# Fitting a nanobody to a DUF6194 protein

The site on this bacterial DUF6194 domain-containing protein posed a mixed chemical problem. Built largely from loops, it set aromatic rings, methionines and prolines among charged side chains and backbone groups, so a binder had to cover nonpolar surface without stranding polar atoms.

All structures and changes in binding described here were predicted, not measured.

Target: MTEDEIRRLLSGSPSVQVQVATCGDGSPEMAWGDTFFFTRDEHGMARKMPFATIVTKDYRGFDMASKLDRGGLFRLNIELGREAFTELFGFAPRELEKRRGDIDYAALDIWFPHPIYGAQGWSSIINPSSASAERAKALLALARERSLKRGG

Starting nanobody: QVQLVESGGALVQPGGSLRLSCAASGFTYFLSFIRWYRQAPGKEREWVATIPDVGDIAAYEDSVKGRFTISRDDARNTVYLQMNSLKPEDTAVYYCAKHWWDSDKRLLRESWGQGTQVTVSS

In silico complex, binder last:
């Protein structure tokens, strides 16, 4: 999957707002080019927090475990919540701390807990292949529906 | 608005210790992460340490690992940088910075303090 394919997939739903950080919007340069996906409520108001994001580079000193500055890489991040996170990884988000040493956060096309927000039920994959595409679509749909139910 | 105030900078001899403080105030400081940076005269500002708003994984620049420790006191809304085994090359103005999610604007924001001077000299 490409970044553009993911953006097109999600923007095809009227319940989703897609926002790309750019120069001049008030965000810091390290965020420019990143994508944020929000659900909308019944009044068309976007939720204040994204249910999925795409990051394209390392955030020095914060989000660097995936080594995205190797070139041509992006990390898709999805808020799964406790149940779907547990089904995907075989352990609950609150158990993540004792498992961190076993996780390769830089692996390509492998699902892993978000390097920073995994304990809050976020999952990640770097450059999902065509073999991972059906899983990614299913998890994105699940996260979108979960976000719609929680409201804004 | 997020506002940041650093303190604790001083003149200290090589091998000495200092603790810097970064008091945060404003709308929110629980949504992202706080960093320390430093800038020596004539040099670019460089990252020193980071503590995220969630989890317990602090990160450090290689030259300060084992000597510096970043920590957080959530009750006081304050982040600390404990600096041990100080060297002349640690001489710099130290800044704290906060990156935070502005949920009303739906974007990441960045705020900086004014800095505190650390001088390591005999």
């Amino acid at each position: 999957m490409t970044e553009d394919e993911i953006r097109r997939l999600l923007s095809g739903s009227p319940s989703v707002q897609v926002q790309v950080a750019t120069c001049g919007d008030g965000s810091p340069e390290m965020a420019w080019g990143d994508t944020f996906f929000f659900t909308r409520d019944e009044h068309g108001m976007a939720r204040k927090m994204p249910f999925a994001t795409i990051v394209t580079k390392d955030y020095r000193g914060f989000d660097m475990a995936s080594k995205l500055d190797r070139g041509g890489l992006f990390r898709l991040n999805i808020e799964l919540g406790r149940e779907a996170f547990t089904e995907l990884f075989g352990f609950a988000p609150r158990e993540l701390e004792k498992r961190r040493g076993d996780i390769d956060y830089a692996a390509l096309d492998i699902w892993f807990p978000h390097p920073i927000y995994g304990a809050q039920g976020w999952s990640s994959i770097i450059n999902p292949s065509s073999a991972s595409a059906e899983r990614a679509k299913a998890l994105l749909a699940l996260a979108r529906e979960r976000s719609l139910k929680r409201g804004g | 608005q997020v506002q940041l105030v650093e303190s604790g900078g001083a003149l200290v001899q090589p091998g000495g210790s200092l603790r810097l403080s970064c008091a945060a105030s404003g709308f929110t400081y629980f949504l992202s992460f706080i960093r320390w940076y430093r800038q020596a005269p004539g040099k670019e500002r460089e990252w020193v340490a980071t503590i995220p708003d969630v989890g317990d994984i602090a990160a450090y620049e290689d030259s300060v690992k084992g000597r510096f420790t970043i920590s957080r006191d959530d009750a006081r809304n304050t982040v600390y940088l404990q600096m041990n085994s100080l060297k002349p090359e640690d001489t710099a103005v130290y800044y704290c910075a906060k990156h935070w999610w502005d949920s009303d604007k739906r974007l990441l924001r960045e705020s900086w303090g004014q800095g505190t001077q650390v001088t390591v000299s005999s």

Numbering runs sequentially along each chain, not by an antibody scheme. Every swap was made in the parent, the best nanobody so far.

## 1. Asp56Glu

Asp56, in CDR2, had no steady target partner. With Asp56Glu, predicted binding stayed about level. The glutamate lay near the like charge of target Glu97 and apparently offered nothing useful. The parent was kept.

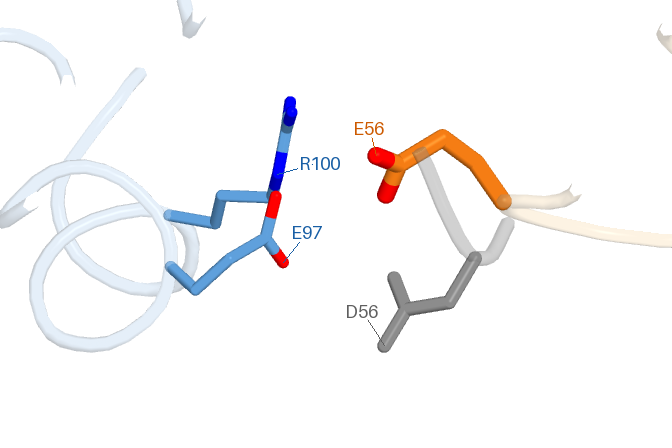
Asp56Glu near target Glu97 and Arg100, with the old side chain gray, the new orange and the target blue. In every panel, a dashed line is a polar contact in that particular model; the discussion ignores those that don't recur across predictions.

## 2. Lys105Arg + Leu107Lys

In CDR3, Lys105 grazed target Gln19, and Leu107 rested against target Asp25. This mutant seemed, in the model, to bind about as strongly as the parent, which stayed. Arg105 found no lasting partner, while Lys107 hydrogen-bonded to the Asp25 backbone, perhaps an even trade for packing.

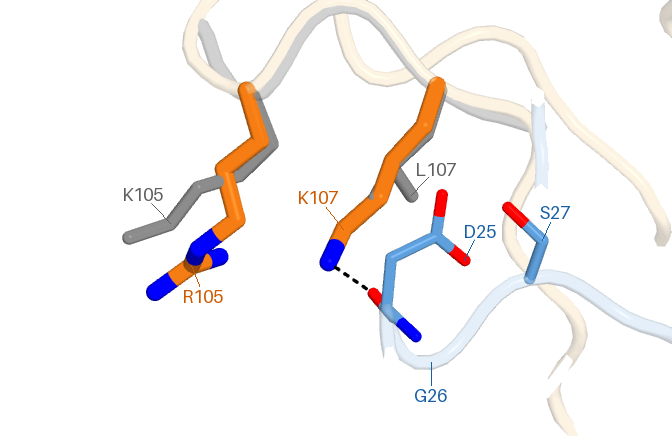
Lys105Arg + Leu107Lys beside target Asp25, Gly26 and Ser27.

## 3. Ile57Glu + Leu108Pro

Ile57, in CDR2, lay against target Arg100, and Leu108, in CDR3, against target Pro28. Together the swaps improved predicted affinity, and both were carried forward. Glu57 made no steady contact, whereas Pro108 nestled among target Ser27, Pro28, Ala31 and Phe36. Proline may have stiffened the loop in a fitting shape, though neither swap was tested alone.

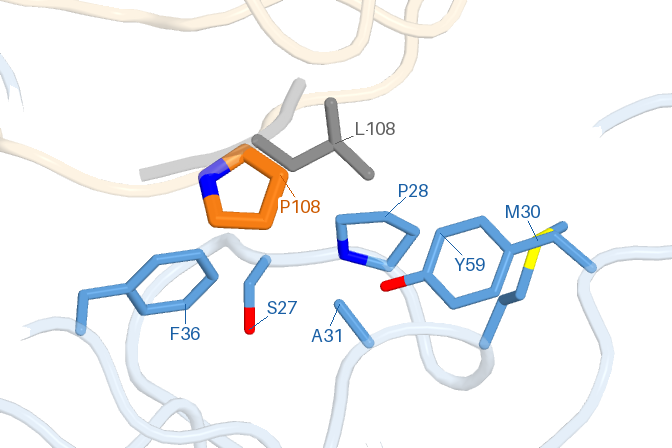
Leu108Pro among target Ser27, Pro28, Ala31 and Phe36.

## 4. Phe33Met + Leu107Met

Phe33, in CDR1, touched target Tyr59 and Phe62, while Leu107 touched target Gln19, Ala21 and Asp25. The mutant was predicted to engage far less tightly than the parent and was dropped. Met33 kept only Phe62, and Met107 met target Asp25 and Gly26. The binder shifted, pulling its Phe30 off target Met49, Pro50 and Trp122, a plausible source of the loss.

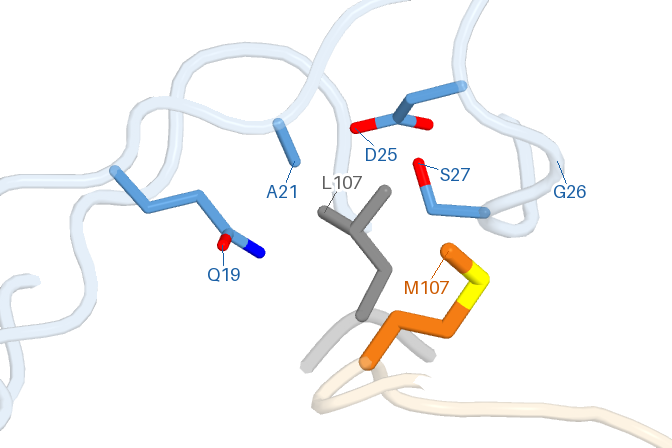
Leu107Met near target Gln19, Ala21, Asp25 and Gly26.

## 5. His99Phe

His99, in CDR3, only brushed target Pro28 and Tyr59. With phenylalanine installed, the nanobody was predicted to be a superior binder and became the parent. Phe99 packed against target Pro28, Met30 and Tyr59. A nonpolar ring probably suited these neighbours better than polar imidazole did.

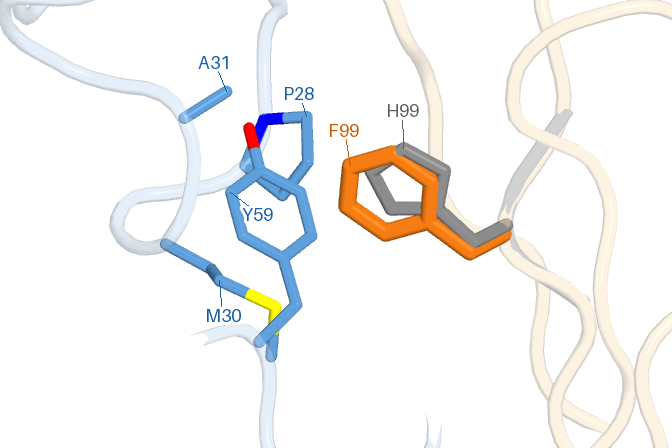
His99Phe among target Pro28, Met30, Ala31 and Tyr59.

## 6. Phe30Trp + Pro52Ala + Glu57Ile

Phe30, in CDR1, touched target Met49, Pro50 and Tyr117. In CDR2, Pro52 touched target Phe62, and Glu57 lacked a partner. Predicted binding went up, and all three swaps were kept. The broader Trp30 additionally reached target Thr53 and Trp122, while Ala52 and Ile57 both met Phe62. The backbone of binder Tyr29 gained a hydrogen bond to target Tyr117. Fuller nonpolar burial likely helped, but the credit could not be divided.

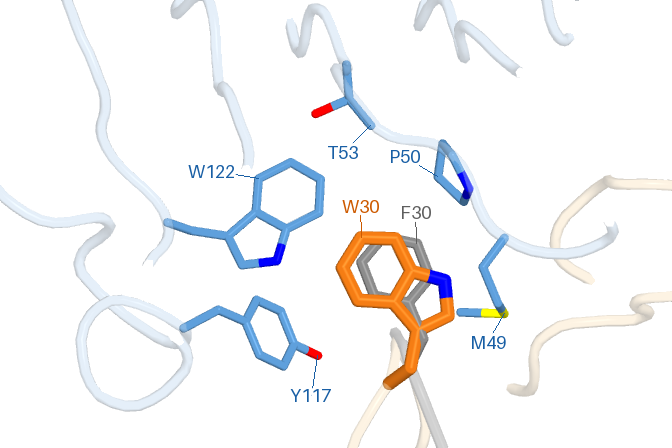
Phe30Trp among target Met49, Pro50, Thr53, Tyr117 and Trp122.

## 7. Thr50Asp

Thr50, in CDR2, sat against target Gly61. The modelled mutant appeared to bind far less strongly than the parent and was discarded. Asp50 still touched Gly61, but binder Tyr29 lost target Tyr117, and binder Val54 lost target Phe62. Stripping water from an unpaired carboxylate may have been costly.

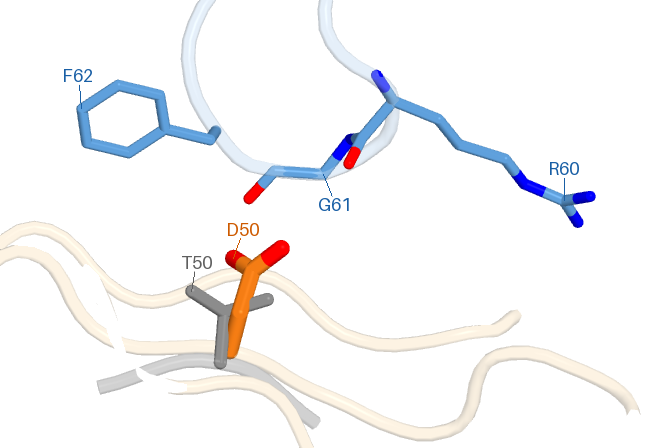
Thr50Asp beside target Arg60, Gly61 and Phe62.

## 8. Thr50Ser

This swap removed the methyl group from the same threonine beside target Gly61. Predicted affinity was compromised, so threonine stayed. Ser50 kept the contact, but binder Tyr29 left target Tyr117, and binder Arg35 left target Met30. Threonine's branched shape may have helped seat the surrounding interface.

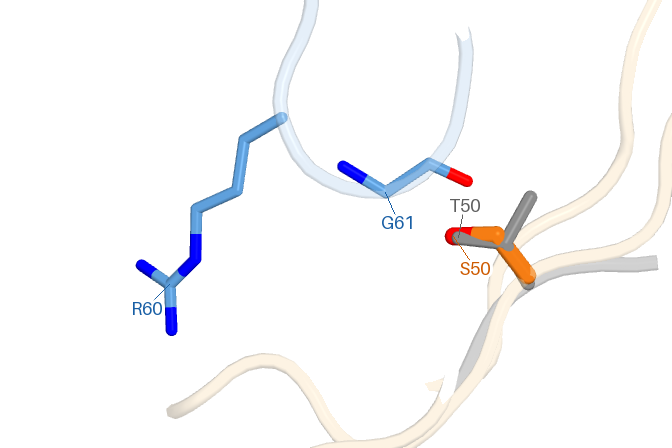
Thr50Ser beside target Arg60 and Gly61.

## 9. Thr50Ser + Ser103Ala

Thr50 adjoined target Gly61, and Ser103, in CDR3, adjoined target Lys48. The binder bearing both swaps was computed to engage less tightly than the parent and was set aside. Ala103 retained Lys48, and Ser50 hydrogen-bonded to the Gly61 backbone. That bond apparently could not offset the same losses at binder Tyr29 and Arg35.

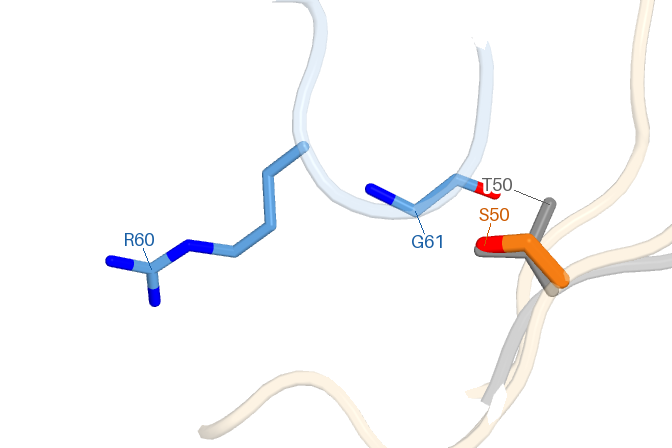
Thr50Ser in the double mutant, with target Arg60 and Gly61.

## 10. Tyr29Phe + Phe99Gln

Tyr29, in CDR1, held target Tyr117, while Phe99 covered target Pro28, Met30 and Tyr59. With both swaps installed, an inferior binder was predicted, and the parent stood. Phe29 had no stable contact, and Gln99 merely skimmed the patch that the ring had covered. Either loss could have been responsible.

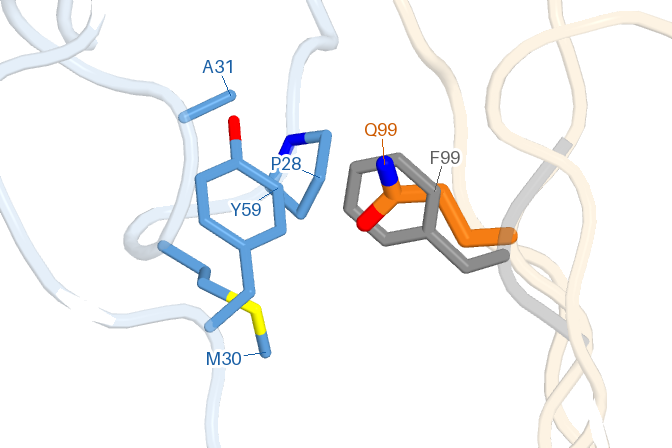
Phe99Gln near target Pro28, Met30, Ala31 and Tyr59.

## 11. Trp30Leu

Trp30 spanned target Met49, Pro50, Thr53, Tyr117 and Trp122. With leucine there, predicted binding went down, so tryptophan remained. Leu30 held none of these steadily, and the backbones of binder Tyr29 and Leu31 lost their hydrogen bonds to Tyr117. Leucine was probably too small to anchor CDR1.

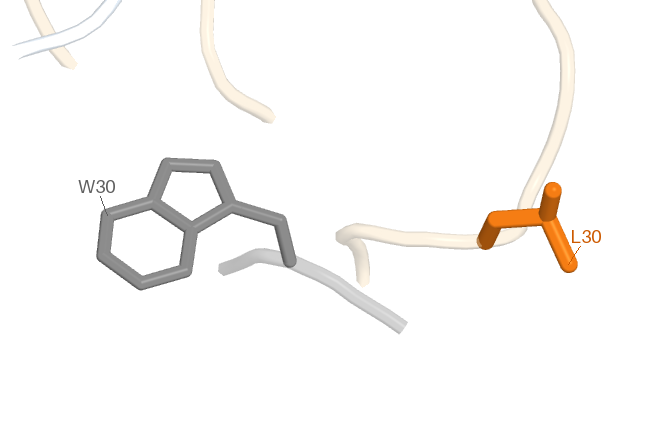
Trp30Leu, with the parent laid onto the mutant's pose.

## 12. Phe99Thr + Leu107Pro

Phe99 contacted target Pro28, Met30 and Tyr59, and Leu107 contacted target Gln19, Ala21 and Asp25. The mutant was predicted to bind far less strongly and was dropped. It could not be placed reliably on the target, so contacts offered no explanation. Losing the ring or constraining CDR3 might have contributed.

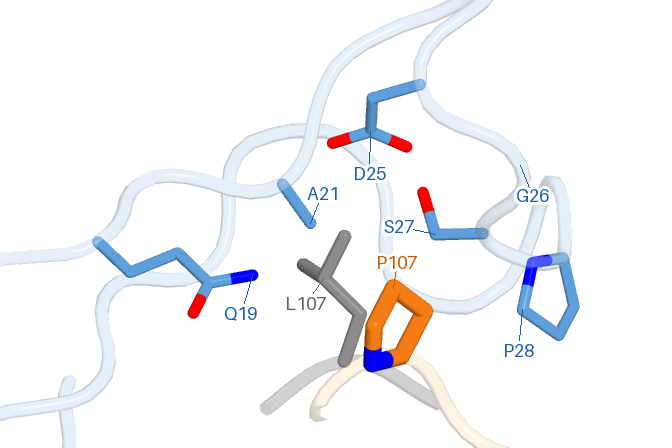
Leu107Pro with target Gln19, Ala21 and Asp25.

## 13. Thr50Asn

Asparagine replaced the threonine facing target Gly61. The swap lowered computed affinity and was not kept. Asn50 touched Gly61 and hydrogen-bonded to the backbone of target Arg60, yet binder Tyr29 and Arg35 lost the same contacts as with serine. Shape seemed to matter more here than an added bond.

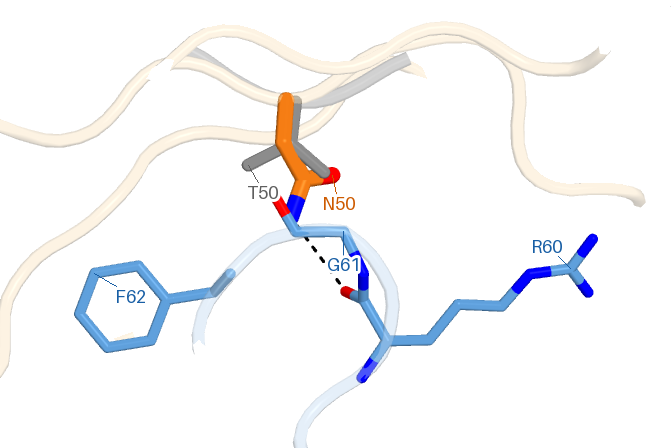
Thr50Asn beside target Arg60, Gly61 and Phe62.

## 14. Phe99Tyr + Trp101Tyr + Arg106Asn

In CDR3, Phe99 covered target Pro28, Met30 and Tyr59. Trp101 lay on target Phe36, Phe38, Met49 and Pro50 and bonded to the Lys48 backbone. Arg106 touched target Phe38 and bonded to the Ala46 and Arg47 backbones.

The mutant was expected to engage less tightly than the parent, which was retained. Tyr99 added a hydrogen bond to target Tyr59, but Tyr101 lost the Lys48 bond and Asn106 lost Ala46. A poorer grip on the target backbone may have outweighed the gain.

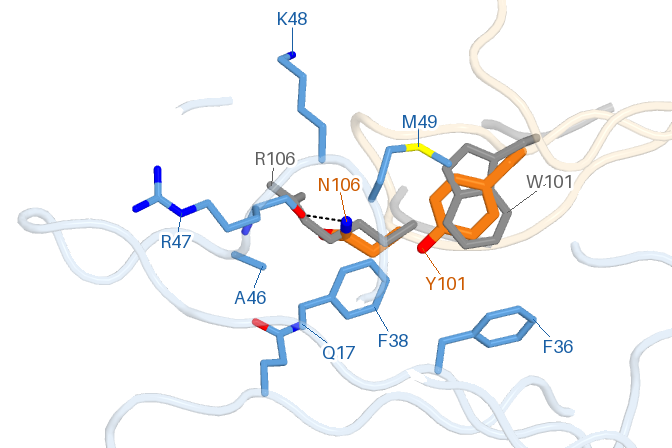
Trp101Tyr + Arg106Asn near target Phe36, Phe38, Ala46, Arg47 and Lys48.

## 15. Ser103Gln + Arg106Ala + Arg109His

In CDR3, Ser103 touched target Lys48. Both arginines bonded to target backbone, Arg106 at Ala46 and Arg47, and Arg109 at Asp25 and Gly26. With these swaps installed, a far inferior binder was predicted, and none was kept. No trustworthy arrangement emerged, so loss of the arginines' bonds remained only a possible cause.

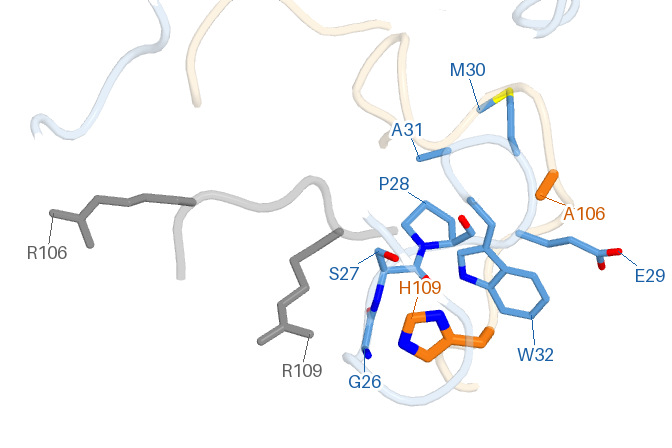
Arg106Ala + Arg109His laid onto the parent's pose, near target Gly26, Ser27 and Pro28.

## 16. Phe33Ile

Phe33 bridged target Met30, Tyr59 and Phe62. With isoleucine, predicted binding fell sharply, and the parent stayed. Ile33 reached only Phe62, while binder Tyr29 lost target Tyr117 and binder Trp30 lost target Pro50. Like methionine earlier, isoleucine apparently lacked the flat breadth to span this patch.

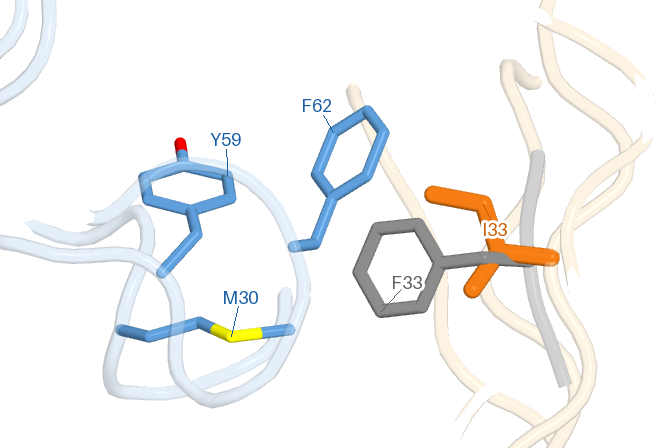
Phe33Ile among target Met30, Tyr59 and Phe62.

## 17. Arg35Phe + Ala59Arg + Arg106Ser

Arg35, in CDR1, touched target Met30 and bonded to the Arg60 backbone. Ala59, in CDR2, met target Gly61, and Arg106 held target Phe38, Ala46 and Arg47. The modelled mutant seemed to bind far less strongly and was discarded. Phe35 met target Phe62, Arg59 grazed target Phe62, Pro115 and Ile116, and Ser106 kept only Phe38. Lost backbone bonds or added bulk could have been to blame.

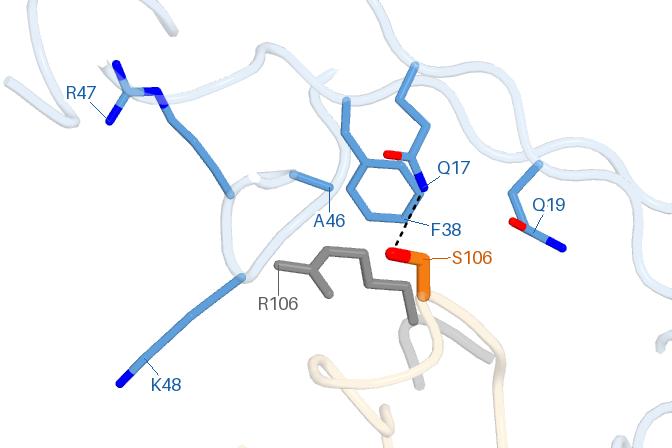
Arg106Ser near target Phe38, Ala46 and Arg47.

## 18. Arg35Gln + Arg106Tyr + Arg109Asp

These arginines hydrogen-bonded to three stretches of target backbone, around Arg60, Ala46 and Asp25 respectively. Replacing them severely compromised predicted affinity, and the parent stood. Without a dependable model of the complex the cause was uncertain, though none of the replacements could donate hydrogen bonds with arginine's reach.

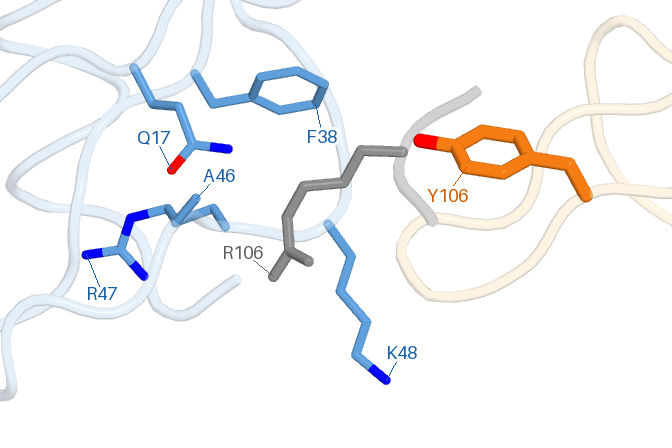
Arg106Tyr laid onto the parent's pose, near target Phe38, Ala46 and Arg47.

## What the predictions favored

The best design was mutant 6, which had a confidently modelled interface and was predicted to bind far better than the starting nanobody. It carried Phe30Trp + Pro52Ala + His99Phe + Leu108Pro, position 57 having returned to isoleucine.

Final nanobody: QVQLVESGGALVQPGGSLRLSCAASGFTYWLSFIRWYRQAPGKEREWVATIADVGDIAAYEDSVKGRFTISRDDARNTVYLQMNSLKPEDTAVYYCAKFWWDSDKRLPRESWGQGTQVTVSS

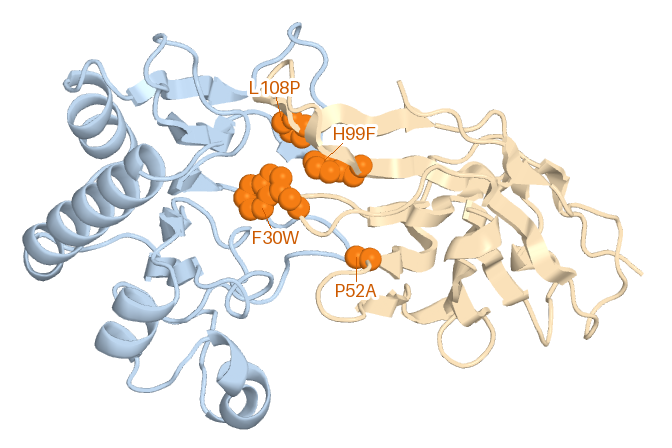
The final complex, with the target pale blue, the binder pale orange and side chains that differ from the start as orange spheres.

The predictions favored broad rings on the target's nonpolar patches. Single swaps supported tryptophan at binder position 30, facing target Met49, Pro50 and Tyr117, and phenylalanine at 33 and 99, both facing target Met30 and Tyr59. They also supported threonine at 50, against target Gly61.

Evidence from combined swaps was less direct, but pointed to tryptophan at binder position 101, proline at 108, and arginines at 35, 106 and 109 to hydrogen-bond with the target's loop backbones. The predictions disfavored trading the rings for smaller or flexible side chains, removing several of those arginines together, and replacing Thr50, above all with aspartate. A new hydrogen bond was no assurance of better predicted binding when packing was lost elsewhere.